# Nanobody replacements against a putative zinc ribbon protein

The target is a putative zinc ribbon domain-containing protein from a Flavobacteriales bacterium.

Target sequence: MGLEKFCQSCMLPKDHEMFEKGTEQDGTENGSYCKLCYVEGEFTQQETIKSAKDMQSFVKGVLKKQGVGKVKRWFYTIGIPRLERWNKN

Starting nanobody, numbered sequentially along the chain: EVQLVESGGGLVQPGRSLTLSCAASGFTFSDSMMGWYRQAPGKQRELVAAIARGDSAVMDSVKGRFTISRDNAKNSIYLQMNSLRPEDTALYYCAAFLDEPFDDVEYWGQGTQVTVSS

Computed backbone of the complex, before any changes:
């Protein structure tokens, strides 16, 4: 299982230079999520990002604005539904 | 310069298997994202599978039937095609992607024909 090396919400790699740990309400760090996804004990953008598909679309949009090609956007986001935030039995 | 040479295509009956190979030269193979595309008569070229640095993925249309793999020692990628169907009939291309994020595919092979017919 290689998924623990990624943010469990958006799949940003934890060894990526831009990765910063998310935070709980008391300010302590939560290493399962990145700071873009999890701040002060809550997931960000909950009104628009309610499913793995929503997160896939959001991340693809961010990558598109950065100039990432369509295939790479697909490749980097296809695993999102298997992350802990989204893969609830 | 960059060369991508596909092989392994042929005529097969439905339900059978084929393995396509792509031998690459002229670039740093182990760092590159590579993939397989296919083009059926009268259709646009479409992605089938991609592989980069220890990760791989296939498109939904072939999930469970096709597997992409990489052998860095032989500078090659492979497409294992199982449970072949007539709709898999196409010219299959090996592709190498740019390191830069701006374009998807930089180099194409000549293609190898796969025909699935009863």
């Amino acid at each position: 299982m290689g998924l623990e090396k990624f943010c469990q919400s958006c799949m940003l790699p934890k060894d990526h230079e831009m990765f910063e740990k998310g935070t709980e309400q008391d300010g302590t760090e939560n290493g399962s999520y990145c700071k873009l996804c999890y701040v002060e004990g809550e997931f960000t953008q909950q009104e628009t990002i309610k499913s793995a598909k929503d997160m896939q679309s959001f991340v693809k949009g961010v990558l598109k604005k950065q100039g990432v090609g369509k295939v790479k956007r697909w490749f980097y986001t296809i695993g999102i539904p298997r992350l802990e935030r989204w893969n609830k039995n | 310069e960059v060369q991508l040479v596909e092989s392994g295509g042929g005529l097969v009956q439905p339900g059978r298997s084929l393995t396509l190979s792509c031998a690459a030269s002229g670039f740093t193979f182990s760092d590159s994202m590579m993939g397989w595309y296919r083009q059926a008569p009268g259709k646009q070229r479409e992605l089938v599978a991609a592989i980069a640095r220890g990760d791989s993925a296939v498109m939904d249309s072939v999930k469970g039937r096709f597997t992409i793999s990489r052998d860095n020692a032989k500078n090659s990628i492979y497409l294992q095609m199982n449970s072949l169907r007539p709709e898999d009939t196409a010219l299959y291309y090996c592709a190498a992607f740019l390191d830069e994020p701006f374009d998807d595919v930089e180099y194409w092979g000549q293609g190898t024909q796969v025909t699935v017919s009863s």

All structures and binding changes described here are computed predictions, not experimental observations.

## CDR2 and the target's aromatic residues

The first step is Gly54→Leu in the binder's CDR2 loop, where glycine makes no lasting contact with the target. The replacement is predicted to strengthen binding. Leucine rests against target Lys5 and Phe6, probably covering nonpolar surface that glycine cannot reach. This variant becomes the template, the best design so far, on which further replacements are made.

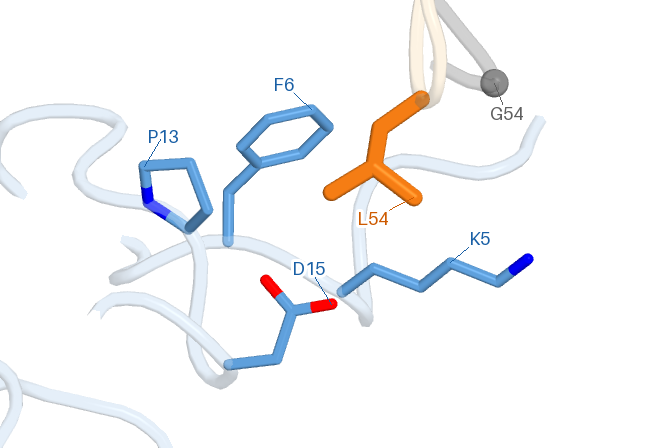
Gly54→Leu near target Lys5 and Phe6, with the old binder laid onto the new pose, the old residue gray, the new one orange and the target's residues blue. Here and below, any dashes link polar atoms that lie close in one sampled model; only those that persist from model to model count as bonds in the text.

Next comes Ala57→Leu, at a CDR2 alanine lying against target Trp74 and Phe75. The sequence containing it is predicted to bind far more loosely than the template. No reliable bound arrangement emerges, so there are no new contacts to read. Plausibly the space beside these rings fits a methyl group but not a leucine. Ala57 stays.

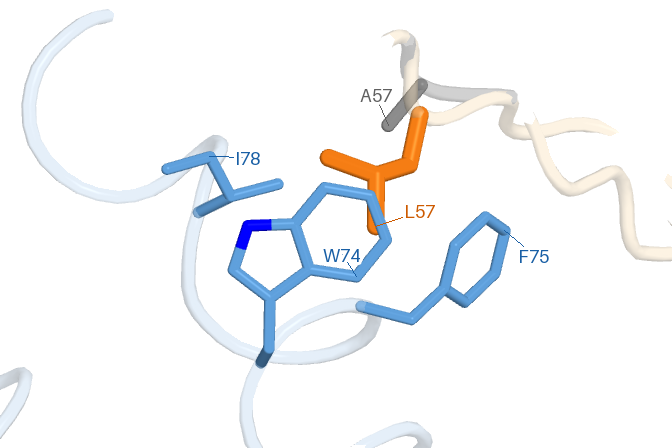
Ala57→Leu laid onto the template's pose, beside target Trp74, Phe75 and Ile78.

## The base of CDR3

Phe97→Asp replaces a binder ring that sits against target Val71 and Lys72. It leaves the modelled hold much looser, again without a dependable placement of the binder. Although an acid might seem a natural partner for lysine, this spot probably needs nonpolar cover for the valine and the lysine's hydrocarbon stem. The template keeps Phe97.

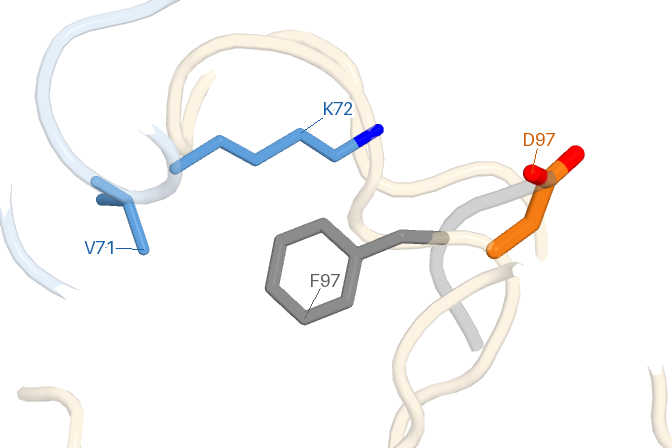
Phe97→Asp laid onto the template's pose, beside target Val71 and Lys72.

## The turn of CDR2

Asp55→Arg changes a binder residue that only grazes target Phe6, Met11, Phe75 and Arg82. This variant is expected to bind better. Arginine lies against target Phe6, Phe75 and Tyr76 and forms a hydrogen bond to the backbone of Tyr76. Its long stem and flat, hydrogen-donating tip likely suit these aromatic surroundings better than a short acid does. Arg55 joins Leu54 in the template.

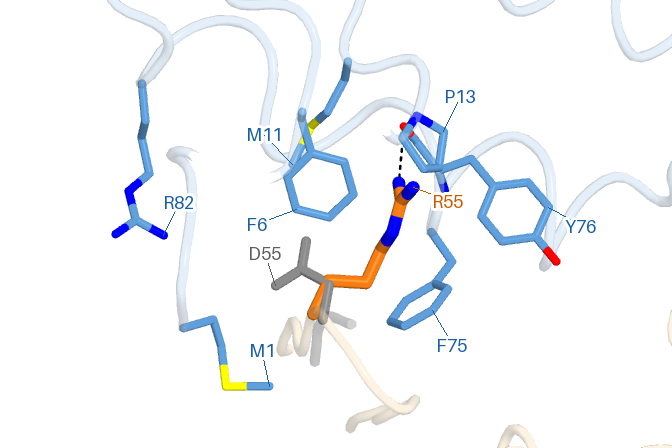
Asp55→Arg among target Phe6, Met11, Phe75, Tyr76 and Arg82.

One position along, Ser56→Arg replaces a serine that brushes target Phe75. The replacement leaves predicted binding essentially unchanged. Arginine makes only glancing contact with target Met1 and Phe75, which suggests that most of its added length goes unused. Ser56 is retained.

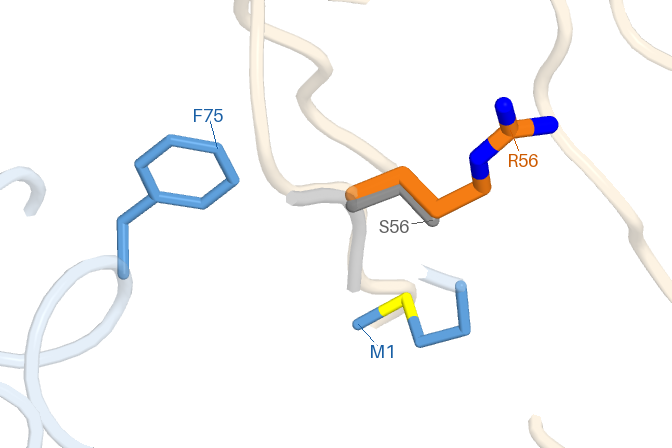
Ser56→Arg near target Met1 and Phe75.

Ser56→Tyr puts a ring in place of the same serine at the edge of target Phe75. This sequence is computed to bind about as tightly as the template. Tyrosine does settle against target Met1, but a chain end is often mobile, and contact with it may be worth little. The replacement is not carried forward.

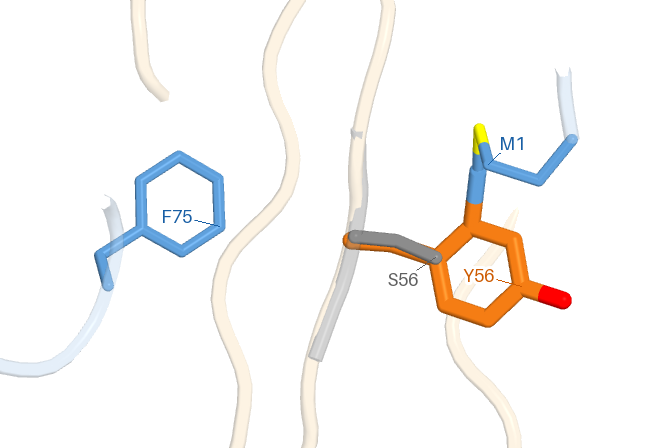
Ser56→Tyr near target Met1 and Phe75.

Leu54→Gln exchanges the binder leucine touching target Lys5 and Phe6 for a polar side chain. The predicted hold stays much as it was. Glutamine keeps the Lys5 contact and gives up Phe6, so touching that ring from this position appears dispensable here. Leu54 remains.

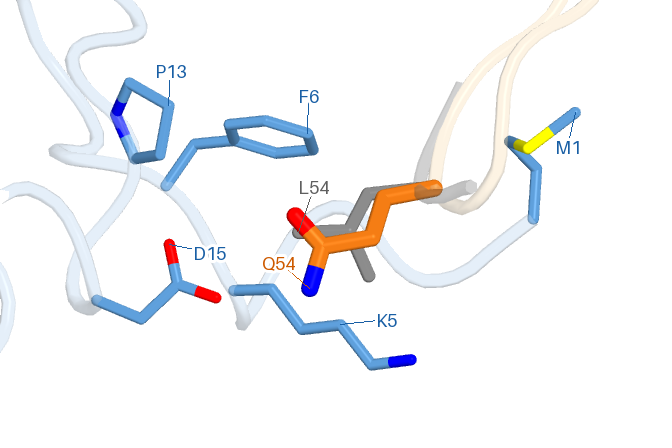
Leu54→Gln near target Lys5, Phe6, Pro13 and Asp15.

## CDR2 between target Asp15 and Phe75

Arg53→Gly removes a binder side chain that forms a salt bridge with target Asp15. This variant is predicted to bind far worse. Glycine finds no stable partner, and binder Leu54 also comes away from target Phe6. Losing the charge pair is a likely cause, perhaps compounded by glycine making the loop more flexible. Arg53 is kept.

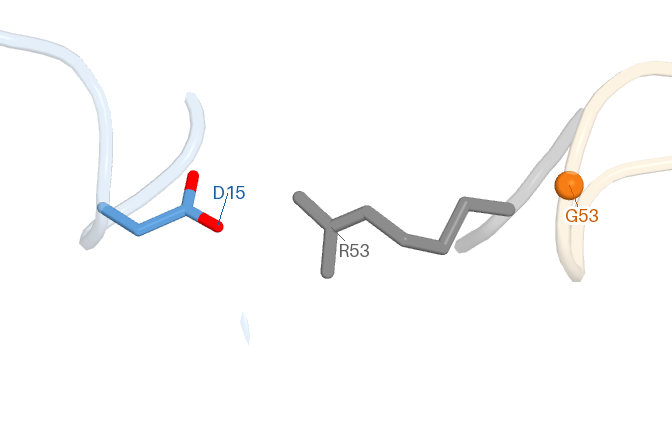
Arg53→Gly opposite target Asp15.

Ala52→Val enlarges a binder residue resting on target Phe75. The replacement greatly weakens modelled binding. Valine still meets Phe75, but binder Arg53 loses its salt bridge to target Asp15, and binder Leu54 leaves target Lys5 and Phe6. New contacts of binder Leu47 with target Val71, and binder Phe102 with target Gly67, do not compensate. Valine branches at its β-carbon, right beside the backbone, and that bulk may displace the loop.

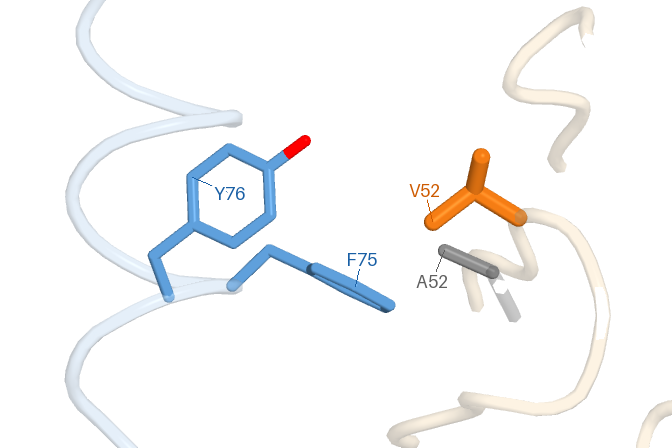
Ala52→Val beside target Phe75 and Tyr76.

Leu54→Ile alters the shape, but not the size, of the side chain against target Lys5 and Phe6. The resulting sequence is expected to bind much more loosely. Isoleucine merely skims Lys5 and misses Phe6, although binder Leu47 in the framework gains contact with target Val71. Since polar glutamine is tolerated at 54, the likely problem is isoleucine's β-branched shape. Neither this replacement nor Val52 enters the template.

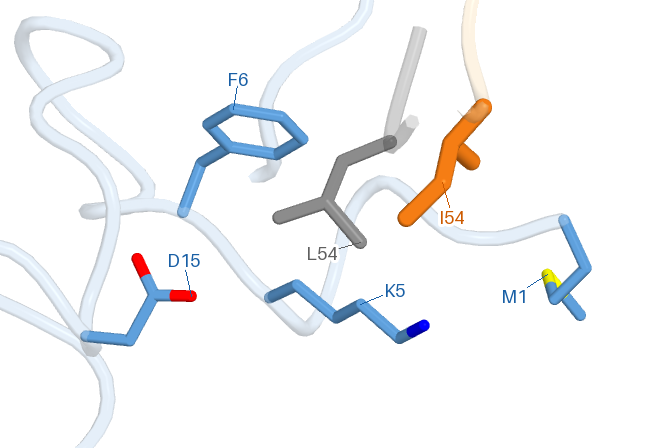
Leu54→Ile near target Lys5, Phe6 and Asp15.

Ala52→Asp returns to the alanine on target Phe75, this time with an acid. It leaves the predicted hold tighter than the template's. Aspartate keeps the Phe75 contact, while binder Leu54 trades target Lys5 for Pro13. A short polar side chain without a β-branch may help set the loop's turn, though the contacts alone do not establish why it helps. The template now carries Asp52, Leu54 and Arg55.

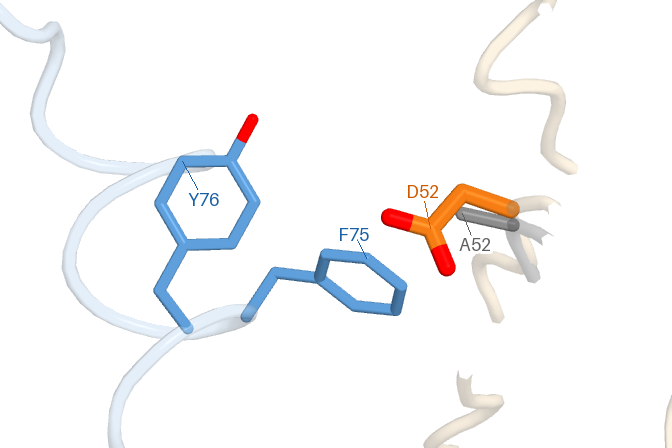
Ala52→Asp beside target Phe75 and Tyr76.

Asp52→Trp places a large ring system where the aspartate meets target Phe75. This variant is computed to bind far worse. Tryptophan also touches Phe75, but binder Arg53 separates from target Asp15, and binder Leu54 from target Phe6 and Pro13. As with valine, ill-fitting bulk at 52 seems to cost the neighbouring residues their contacts. Asp52 stays.

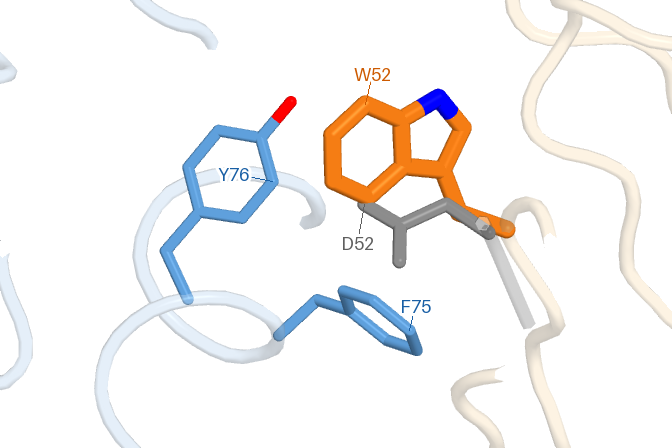
Asp52→Trp beside target Phe75 and Tyr76.

Arg53→Tyr replaces the arginine paired with target Asp15 by a neutral aromatic residue. Predicted binding is about the same. Tyrosine lies against Asp15 and hydrogen-bonds to it, and binder Leu54 regains target Lys5. Read alongside the glycine step, this suggests that position 53 needs to engage Asp15 but need not be charged. The template retains arginine.

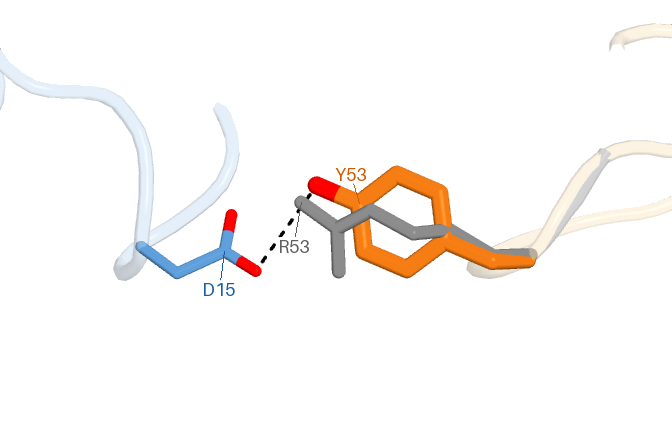
Arg53→Tyr opposite target Asp15.

## CDR2 around target Phe6

Leu54→Asn changes the binder leucine that now contacts target Phe6 and Pro13. The sequence containing it is predicted to bind more loosely. Asparagine holds on to Phe6 but loses Pro13. It offers less nonpolar surface than leucine and less reach than glutamine, which may explain the result, although glutamine was assessed on an earlier template. Leucine is kept.

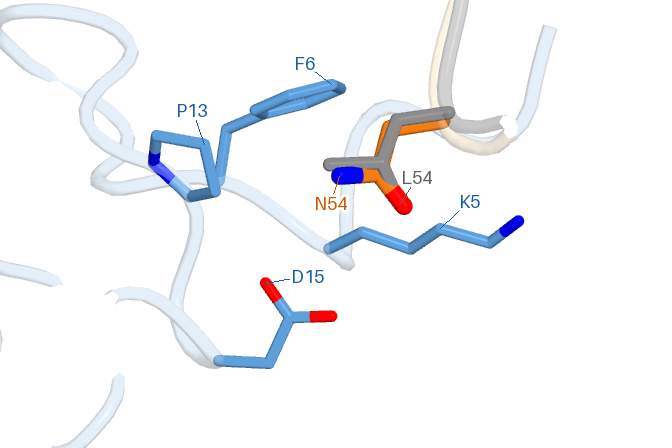
Leu54→Asn near target Lys5, Phe6 and Pro13.

Arg55→Lys preserves the charge of a binder residue that touches target Phe6, Phe75 and Tyr76 and hydrogen-bonds to the Tyr76 backbone. The modelled hold becomes looser. Lysine reaches the same rings and adds target Met11, but the hydrogen bond is gone. Arginine's guanidinium group therefore seems to supply something that positive charge alone does not, and Arg55 remains.

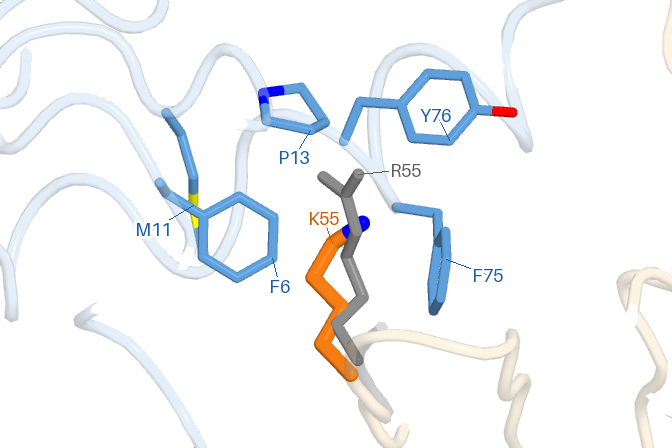
Arg55→Lys among target Phe6, Met11, Phe75 and Tyr76.

## CDR3 around target Lys72

Phe102→Leu alters a CDR3 residue whose backbone hydrogen-bonds to target Lys72. This variant is expected to bind about as well as the template. Leucine makes the same backbone bond, so the ring apparently contributes little that leucine cannot. The template is left as it is.

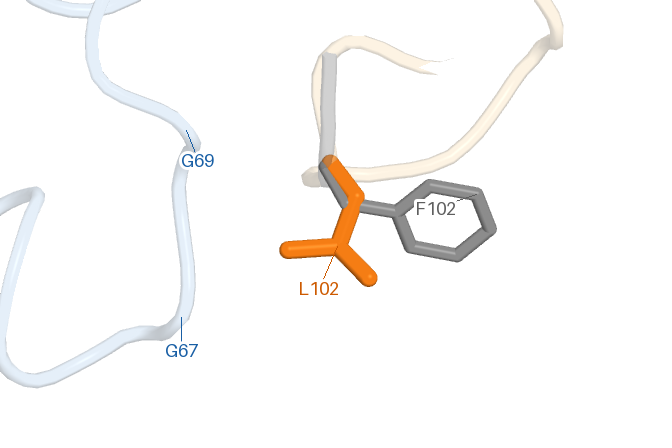
Phe102→Leu near target Gly67 and Gly69.

Glu100→Tyr changes another binder residue that bonds to target Lys72 through its backbone. The replacement makes little difference to predicted binding. In place of that bond, tyrosine hydrogen-bonds to target Gln66 and lies against target Val68 and Tyr76, while binder Pro101 picks up target Gly67. The gains may simply offset the loss, so additional contacts need not mean a better design. Glu100 stays.

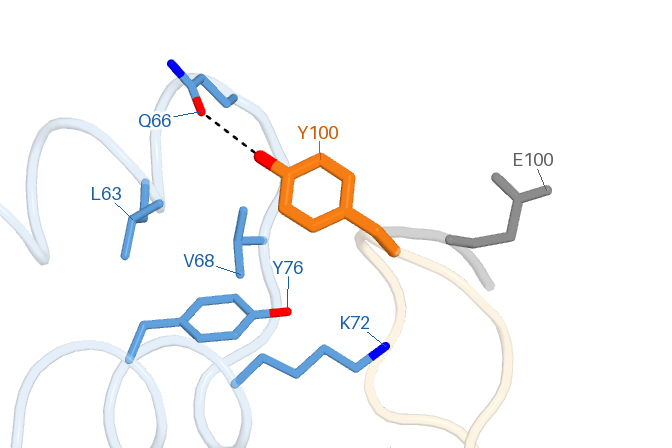
Glu100→Tyr among target Gln66, Val68, Lys72 and Tyr76.

Leu98→Tyr replaces a binder leucine that likewise offers its backbone to target Lys72. This sequence is modelled to bind with roughly unchanged tightness. The backbone bond persists and the ring finds no partner on the target, which probably accounts for the neutral result. Leu98 is retained.

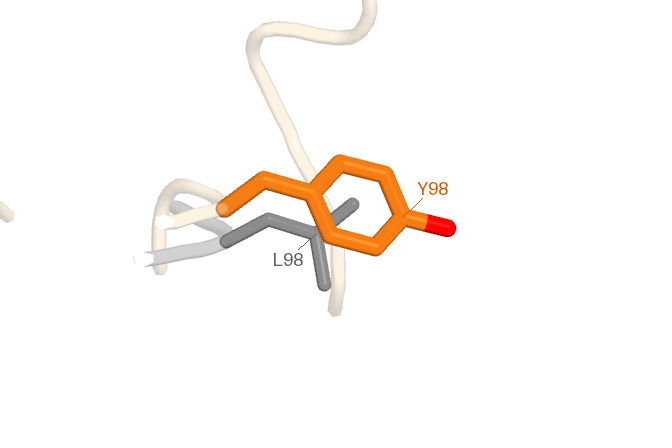
Leu98→Tyr in CDR3, with no target residue close enough to be drawn.

## The whole interface

The best design of the series carries Ala52→Asp/Gly54→Leu/Asp55→Arg and is predicted to bind far better than the starting nanobody, with a confidently modelled interface.

Its sequence: EVQLVESGGGLVQPGRSLTLSCAASGFTFSDSMMGWYRQAPGKQRELVAAIDRLRSAVMDSVKGRFTISRDNAKNSIYLQMNSLRPEDTALYYCAAFLDEPFDDVEYWGQGTQVTVSS

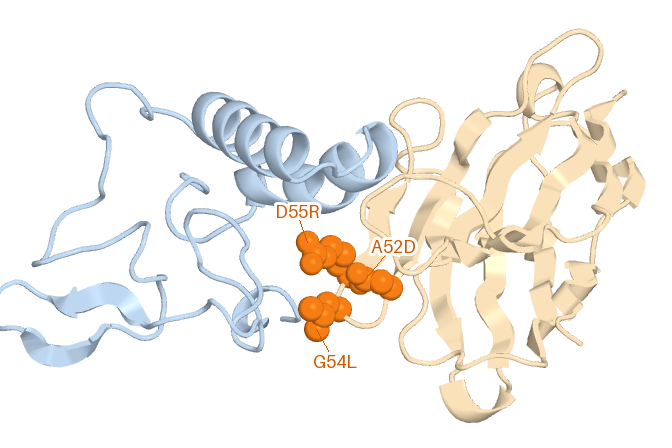
The whole final complex, with the target pale blue, the binder pale orange and binder Asp52, Leu54 and Arg55 as orange spheres.

The predictions favor a closely fitted CDR2 that spans the target's Phe6, Pro13 and Asp15 and its aromatic helical stretch from Trp74 to Tyr76. On the binder, position 52 does best with compact aspartate, and 53 with a partner for target Asp15, either arginine or tyrosine. Position 54 suits leucine, with glutamine comparable where tried. Position 55 favors arginine, which both covers aromatic surface and bonds to the target backbone, and 57 favors the small alanine.

In CDR3, the predictions favor keeping the ring of Phe97 against target Val71 and Lys72. Much of the loop's remaining contact comes from hydrogen bonds involving backbone atoms, including those of binder Pro101 and Asp103, and positions 98, 100 and 102 accept the replacements tried, as does 56 in CDR2. Binder Met33, Leu47, Ala50 and Met59 add nonpolar contact around target Trp74 and Phe75, but their importance is untested.

The replacements to avoid, by these predictions, are β-branched or very bulky residues at 52, glycine at 53, isoleucine or asparagine at 54, lysine at 55, leucine at 57 and aspartate at 97.